The starting design was a 91-residue helical minibinder directed at subunit IIB of a bacterial PTS sugar transporter. All structures and outcomes here were computed with a structural model, so they are plausible predictions that no measurement has confirmed.

Target sequence: MVKVLAICGNGMGTSMMIKMKVKKFLSGKGIDASVNSGSLGDSTSMIPLNDIIMCSKHIAANLKVPAGKHLIALTNLLDEKEFGPKLLEIVNS

Starting binder sequence: SNVPYEQASPEDRARLERLFRRSRREQRRLFRELLKLPEDDPEVERLAQKIYAADERFFDELKAEGLSVRLAASFIALEEEIRRQIRRAAQ

Predicted structure:
Amino acid sequence: MVKVLAICGNGMGTSMMIKMKVKKFLSGKGIDASVNSGSLGDSTSMIPLNDIIMCSKHIAANLKVPAGKHLIALTNLLDEKEFGPKLLEIVNS
Amino acid sequence: SNVPYEQASPEDRARLERLFRRSRREQRRLFRELLKLPEDDPEVERLAQKIYAADERFFDELKAEGLSVRLAASFIALEEEIRRQIRRAAQ
Repeated sequence: MVKVLAICGNGMGTSMMIKMKVKKFLSGKGIDASVNSGSLGDSTSMIPLNDIIMCSKHIAANLKVPAGKHLIALTNLLDEKEFGPKLLEIVNS
Repeated sequence: SNVPYEQASPEDRARLERLFRRSRREQRRLFRELLKLPEDDPEVERLAQKIYAADERFFDELKAEGLSVRLAASFIALEEEIRRQIRRAAQ
């Protein structure tokens, strides 16, 4: 099971929408995944619990992502055309 | 001001708080409208994009004010911890 974390700035309703879109995408590809979302303030506690970290480019430069985990920096976390290929590249590697 | 919120000047704290409250108010308003809609309504995507853009604008505004992402991260973490403590106390 692949553990995906989406980090957005403030964690309001976009966190839920991002989580739903990513979960639907991975499920549609037959990938067993848990998808979590959190605010920038949650990042330190949540990153260790996940395998793939998705975040905006604003945030990515300020995250410390441990070795063995993957970071996907995106311009728009709601855009499946952007995040989809990047997720598949990691999952299929 | 590349320091944690606890070490920031009163002026930088006030600027950060103003930007954060403005962004959160806008996002909360849009989210309430989104929740009124059926899941398959095309307006759901449009509102989600507006909420996302408000969050990105917050970071643009931070940069314009000379405030760092590190400062914002520490403030957001503190604000969320305070909210958790209030919730626990109410149980």

The binder's second helix ran through the middle of the interface. Its E45 formed a salt bridge with target K21, A48 lay against target M17, and Q49 and Y52 met the target loop from T75 to L78. Further along, D55 hydrogen-bonded to the target loop at G9 and N10, while F59 sat among target G9, L40, H58 and I59. On one flank, the first helix covered target M12, G13 and M16. On the other, the third helix lay along target S39 to D42 and reached N62.

Each step made replacements in the parent sequence, the best binder up to that point.

## Step 1: D60->L + E80->Q

The replacements D60->L + E80->Q left computed binding about level. In the second helix, leucine exchanged the aspartate's hydrogen bond to target H58 for packing on the same residue. In the third, glutamine kept the bond to target S39 while removing a negative charge near target D42. Easing that repulsion brought no evident net benefit, and the parent sequence was retained.

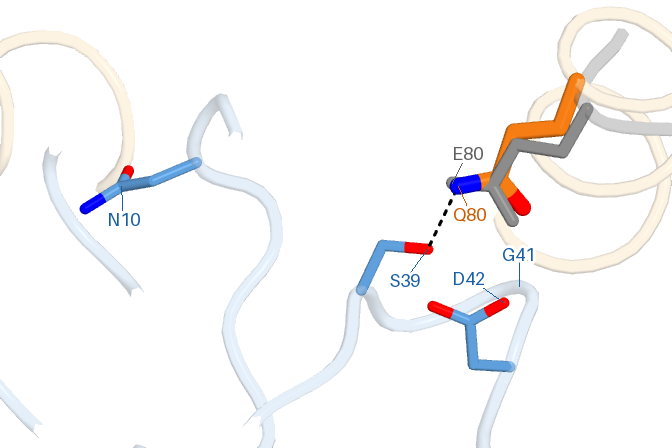
E80->Q near target N10, S39, G41 and D42, with the old side chain gray, the new one orange and target residues blue. The close-ups each come from a single predicted structure, whose polar contacts are dashed; the discussion ignores those that don't recur across predictions.

## Step 2: Q27->N + I76->N

With Q27->N + I76->N, computed binding went down. Position 27, in the first helix, left target M12 and hydrogen-bonded to G13 and T14. Position 76, in the third, gave up packing on target L40 for hydrogen bonds along S39 to G41. Meanwhile, binder D55 lost its bonds to the backbone of target G9 and N10. Polar groups must shed water to pair up, so the new bonds may not have repaid these losses.

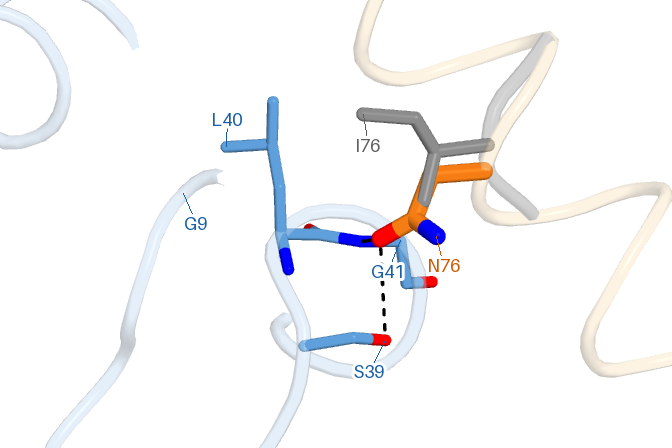
I76->N beside target G9, S39, L40 and G41.

## Step 3: Y52->E + A89->V

The pair Y52->E + A89->V came out behind in the prediction. The tyrosine had spread across target N76, L77 and L78 and bonded to the backbone of T75. Glutamate turned toward target T14 and kept only L78 from that loop. Since binder position 89 made no lasting target contact in either form, losing the broad aromatic surface is the likelier cause.

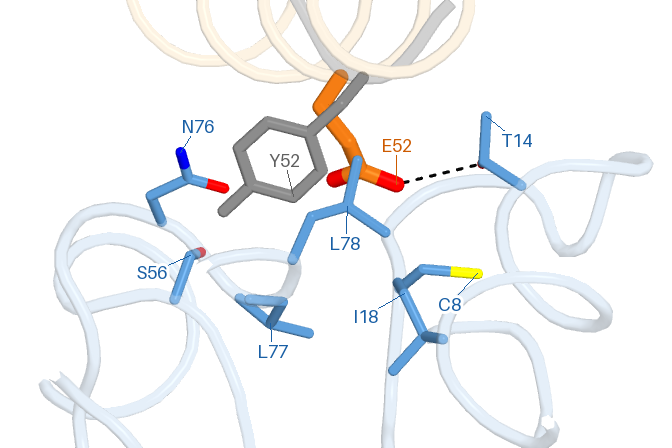
Y52->E among target residues including T14, N76, L77 and L78.

## Step 4: E45->R + A77->P

Together, E45->R + A77->P were predicted to diminish binding greatly. Arginine could not replace the glutamate's salt bridge to the positive target K21, and it found no other steady partner. In the third helix, A77 had rested on target G41. With proline there, the backbone bonded to target S39 instead, and binder E80 lost its own bond to S39. Both the charge reversal and proline's tendency to distort helices could have contributed.

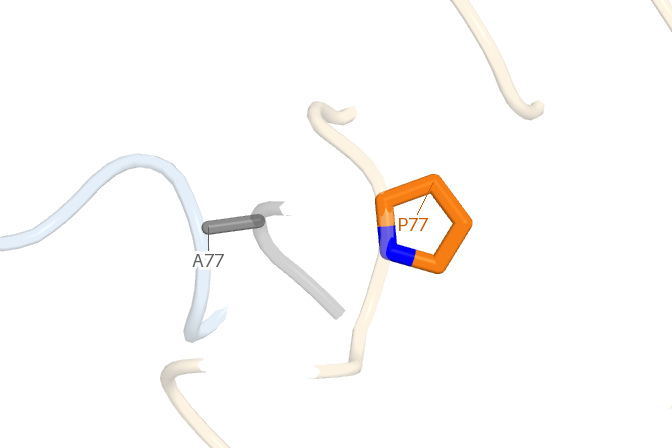
A77->P, with the old binder overlaid on the new pose and no target residue near enough to draw.

## Step 5: F20->I + R28->I

The first-helix replacements F20->I + R28->I were predicted to be harmful. Their own contacts do little to explain this, as position 20 still grazed target N10 and position 28 still lay on M12. Farther away, binder F59, D60 and E80 lost interactions with target L40, H58 and S39, respectively, which suggests a shift in how the binder was seated.

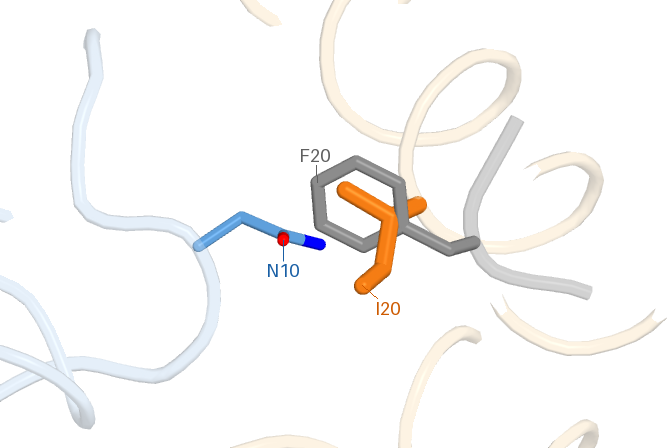
F20->I next to target N10.

## Step 6: R24->E + K50->R

The combination R24->E + K50->R was predicted to be harmless, but offered no gain and was not kept. R24, in the first helix, had only brushed target N10 and M12, and glutamate made no lasting contact. Position 50, in the second helix, did not engage the target with either side chain. Such peripheral sites apparently had room even for a charge reversal.

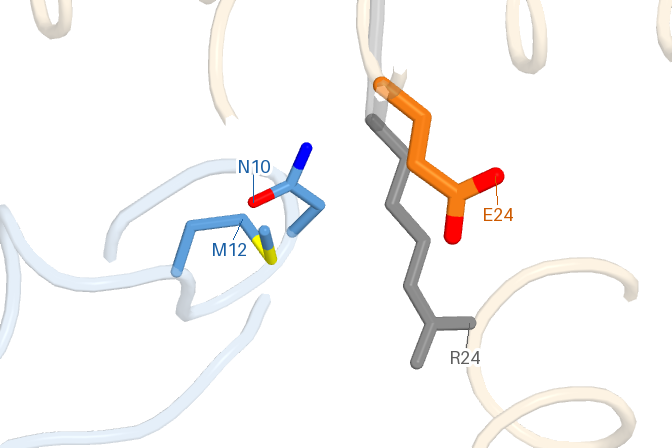
R24->E near target N10 and M12.

## Step 7: A73->L + L78->N

Computed binding fell with A73->L + L78->N, both in the binder's third helix. Leucine at 73 reached beyond target L40 to I59 and N62, but binder D55 lost its hold on target G9. Binder position 78 had no steady target contact, so any cost of asparagine there may have come through the fold, as it suits helices less well than leucine.

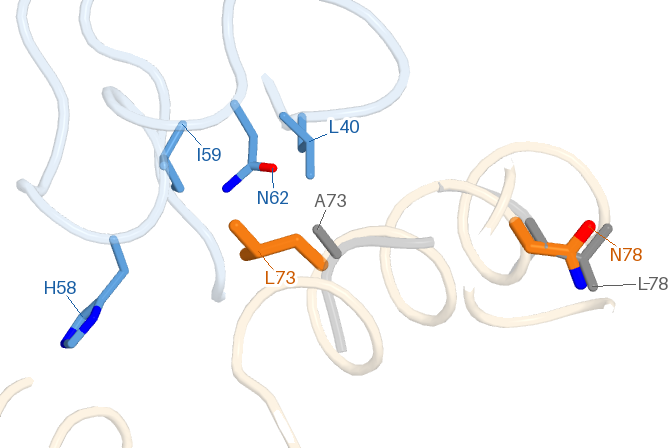
A73->L + L78->N with target L40, H58, I59 and N62, the old binder overlaid on the new pose.

## Step 8: Y52->F + V69->M

The pair Y52->F + V69->M came out ahead in the prediction and became the parent sequence. Without its hydroxyl, the ring at 52 lost the hydrogen bond to target T75 and settled against T14, S56, T75, N76 and L77. In the third helix, the longer methionine kept valine's contact with target N62 and added I59. Better nonpolar packing at either site, or both, probably outweighed the missing bond.

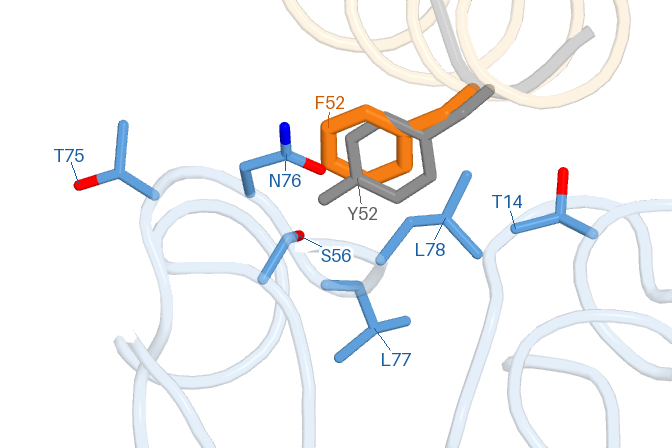
Y52->F among target T14, S56 and T75 to L78.

## Step 9: I51->G + M69->L

With I51->G + M69->L, computed binding went up, and both were carried forward in the parent sequence. Leucine retained target I59 and N62 and also reached L40, suggesting a fuller fit to this hydrophobic patch. Position 51, in the second helix, only skimmed target T14 before and after, but removing its bulk may have let the helix settle, since the backbone of binder A48 now bonded to T14. Binder S23 also gained a hydrogen bond to target N10, although binder D55 lost its bond to target G9.

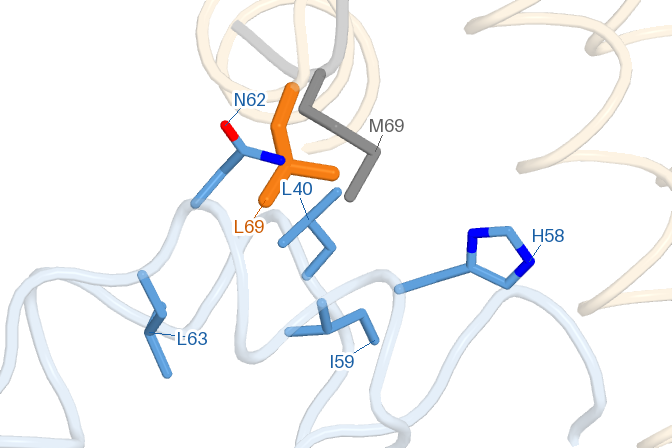
M69->L beside target L40, H58, I59, N62 and L63.

## Step 10: D55->E + E80->G

The replacements D55->E + E80->G sent computed binding sharply down. In the parent sequence, D55 bonded to the backbone of target N10 and G11. The longer glutamate shifted toward target C8 and G9, and binder S23 and Q27 lost contacts with the same loop. Glycine at 80 also gave up the bond to target S39. The loop may require aspartate's shorter reach, though glycine could equally have loosened the third helix.

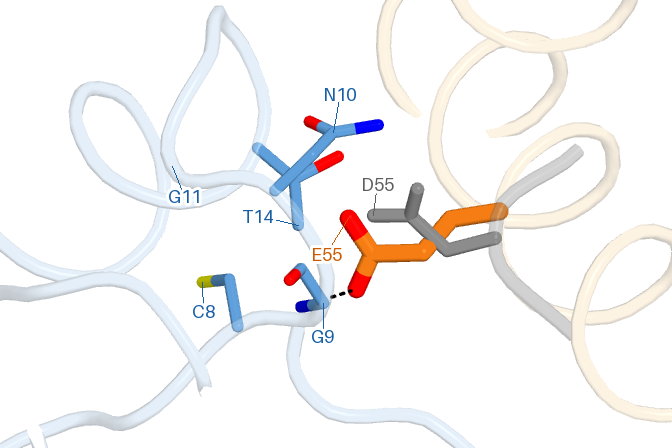
D55->E at target C8, G9, N10, G11 and T14.

## Step 11: F52->Y + A77->K

The variant F52->Y + A77->K finished far behind in the prediction. Tyrosine recovered its bond to the backbone of target T75 but left S56 for L78. Lysine lay on target G41 as alanine had, placing a long, charged chain where a methyl group had sufficed. The result fits a preference for phenylalanine at 52, but lysine may account for much of it.

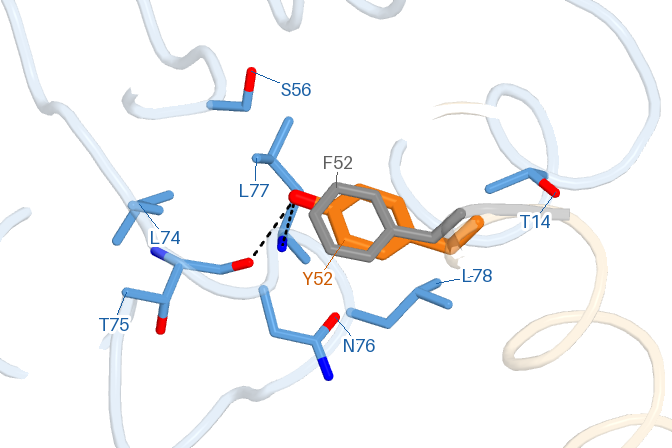
F52->Y among target T14, S56 and L74 to L78.

## Step 12: F59->Y + L69->V

Introducing F59->Y + L69->V was predicted to be very harmful. Tyrosine kept target H58 and I59 but lost the phenylalanine's contacts with G9 and L40, while the shorter valine no longer reached target I59. Both replacements thinned the packing over the same hydrophobic patch, a plausible reason for the large effect.

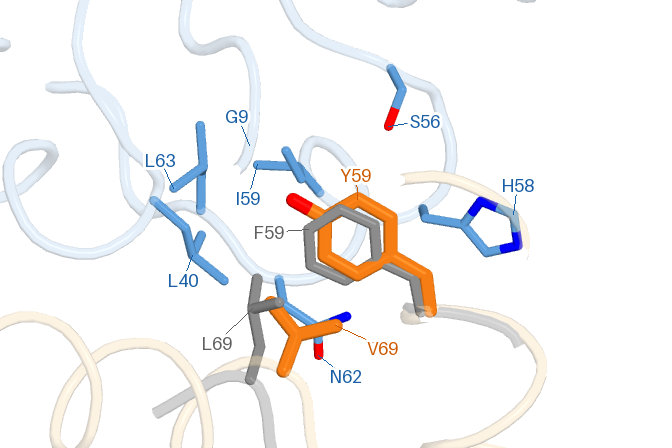
F59->Y + L69->V facing target residues including G9, L40, H58, I59 and N62.

## Step 13: F58->R + L69->M

Computed binding dropped steeply with F58->R + L69->M. F58, in the second helix, had lightly touched target N10, whereas arginine had no steady target partner. Binder F20 and S23 also lost their contacts with N10, and methionine at 69 gave up target L40. Because methionine had served in an earlier parent sequence, arginine is the stronger suspect, perhaps through disturbing the support for the first helix.

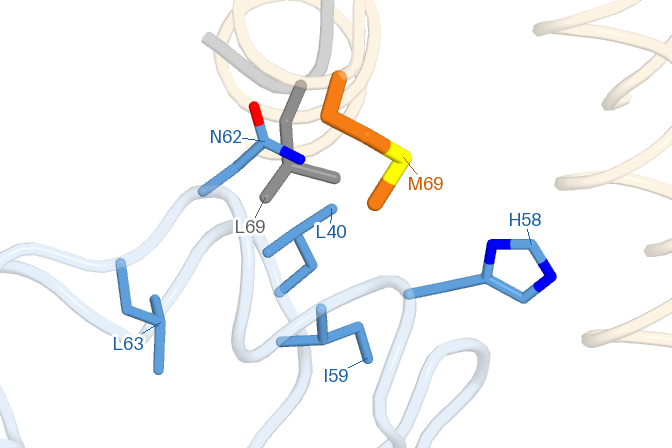
L69->M beside target L40, H58, I59, N62 and L63.

## Step 14: A48->I + E80->R

The pair A48->I + E80->R was predicted to diminish binding severely. The binder could no longer be placed reliably on the target, so there were no new contacts to interpret. In the parent sequence, A48 sat close against target T14 and M17, where a branched side chain might not fit. Arginine at 80 might have been expected to attract target D42, but any such benefit failed to rescue the pair.

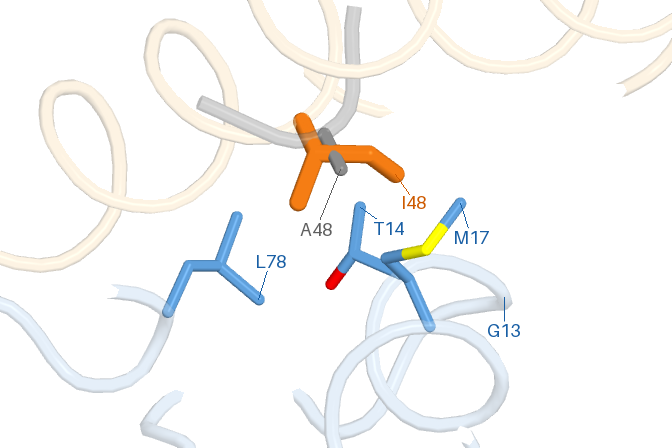
A48->I with target G13, T14, M17 and L78.

## Step 15: D60->E + E80->D

Exchanging acids in D60->E + E80->D lowered computed binding. Glutamate at 60 kept the hydrogen bond to target H58 and added packing against it. Aspartate at 80 still bonded to target S39 and remained near the negative D42. These nearly unchanged contacts do not explain the decline.

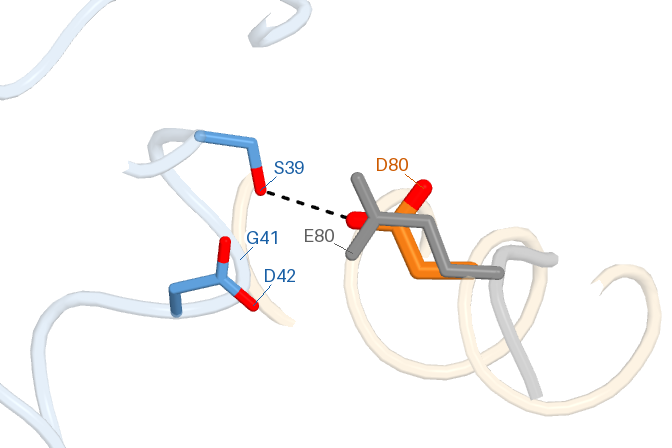
E80->D near target S39, G41 and D42.

## Step 16: E45->L + D55->N

The prediction put E45->L + D55->N far behind the parent sequence. Leucine touched target K21 and L78 but could not form the salt bridge. Asparagine bonded to the backbone of target C8 and N10 instead of N10 and G11. A carboxylate can accept hydrogen bonds from backbone amides through both oxygens, which asparagine cannot fully imitate, so either lost charge could have mattered.

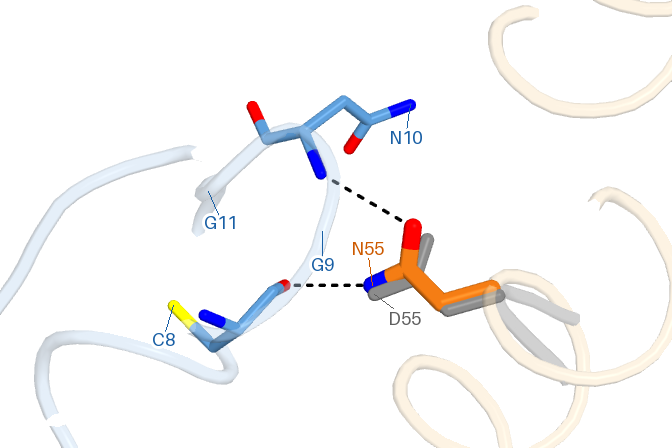
D55->N at target C8, G9, N10 and G11.

## Step 17: A48->G + F59->Y

With A48->G + F59->Y, computed binding went down a long way. Glycine kept only faint contact with target T14 and M17, and binder V44 also came off M17. Tyrosine retained the phenylalanine's partners this time, but binder L69 lost target L40. As in step 12, binder D55 stopped packing against target N10, hinting that the extra hydroxyl unsettled its surroundings.

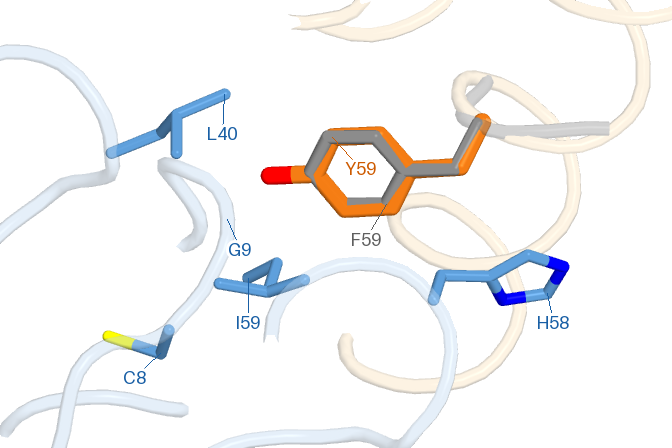
F59->Y among target C8, G9, L40, H58 and I59.

## Step 18: Q27->H + D60->S

The replacements Q27->H + D60->S were predicted to be strongly harmful. Histidine lay against target N10 and M12 instead of N10 and G11, and binder F20 and S23 lost their contacts with N10. Serine scarcely reached target H58. Since the bond to H58 had been given up without net cost in step 1, the disturbance around N10, or the lack of substitute packing on H58, seems the better explanation.

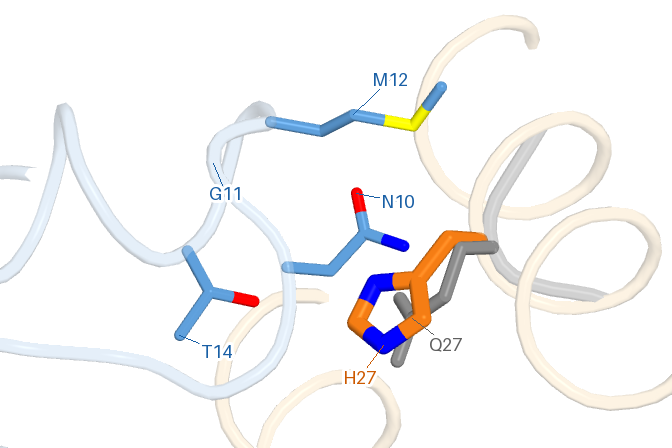
Q27->H beside target N10, G11, M12 and T14.

## Step 19: S23->V + A77->S

The combination S23->V + A77->S produced a large fall in computed binding. Valine lacked the hydroxyl for serine's bond to target N10, and binder Q27 slipped off target G11. Serine at 77 still rested on target G41. The lost hydrogen bond offers one explanation, although placing a polar group in the close fit at 77 may also have been costly.

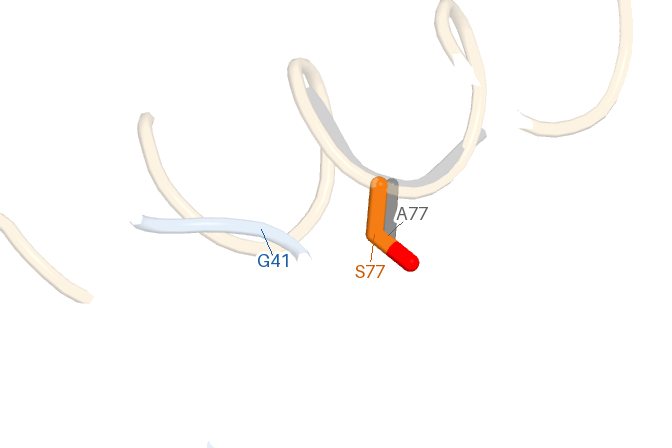
A77->S against target G41.

## The final design and what the target wants

The best design was the parent sequence established in step 9. It differed from the start by I51->G + Y52->F + V69->L and came out far ahead of it in the prediction.

Final binder sequence: SNVPYEQASPEDRARLERLFRRSRREQRRLFRELLKLPEDDPEVERLAQKGFAADERFFDELKAEGLSLRLAASFIALEEEIRRQIRRAAQ

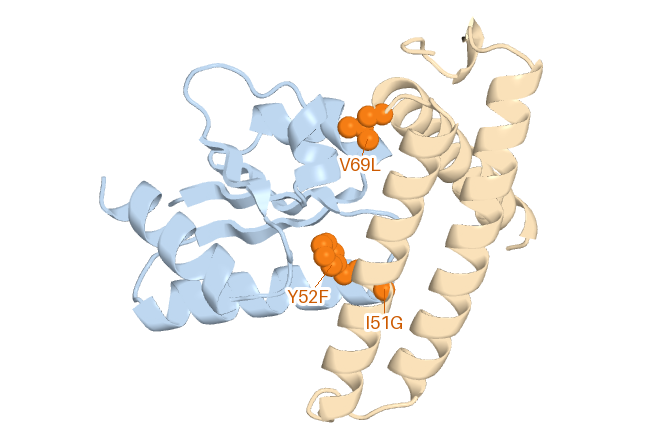
The whole final complex, with the target pale blue, the binder pale orange and side chains that differ from the start as orange spheres.

Because replacements came in pairs, preferences at single positions remain inferences. The predictions favor well-fitted nonpolar side chains at binder positions 52, 59 and 69: phenylalanine between target T14 and the T75 loop, another phenylalanine over target L40, H58 and I59, and leucine spanning target L40, I59 and N62. Binder I76 extends that hydrophobic cover. They also favor small residues, with alanine at 48 against target M17, alanine at 77 against target G41, and glycine at 51.

Among polar contacts, the predictions favor aspartate at binder position 55 for the backbone of the target's G9 to G11 loop, supported by binder S23 and Q27 and the nearby rings of F20 and F58. They favor glutamate at 45 opposite target K21, and glutamate or glutamine at 80 for target S39. Binder positions 24 and 50 appeared tolerant, and 60 accepted leucine.

The predictions argue against changing the length or charge of binder D55, removing the acid at 45, adding a hydroxyl at 59, or replacing the alanines at 48 and 77. Extra hydrogen bonds or contacts did not by themselves raise computed binding. The favored design improved its nonpolar fit while keeping its polar anchors on the target.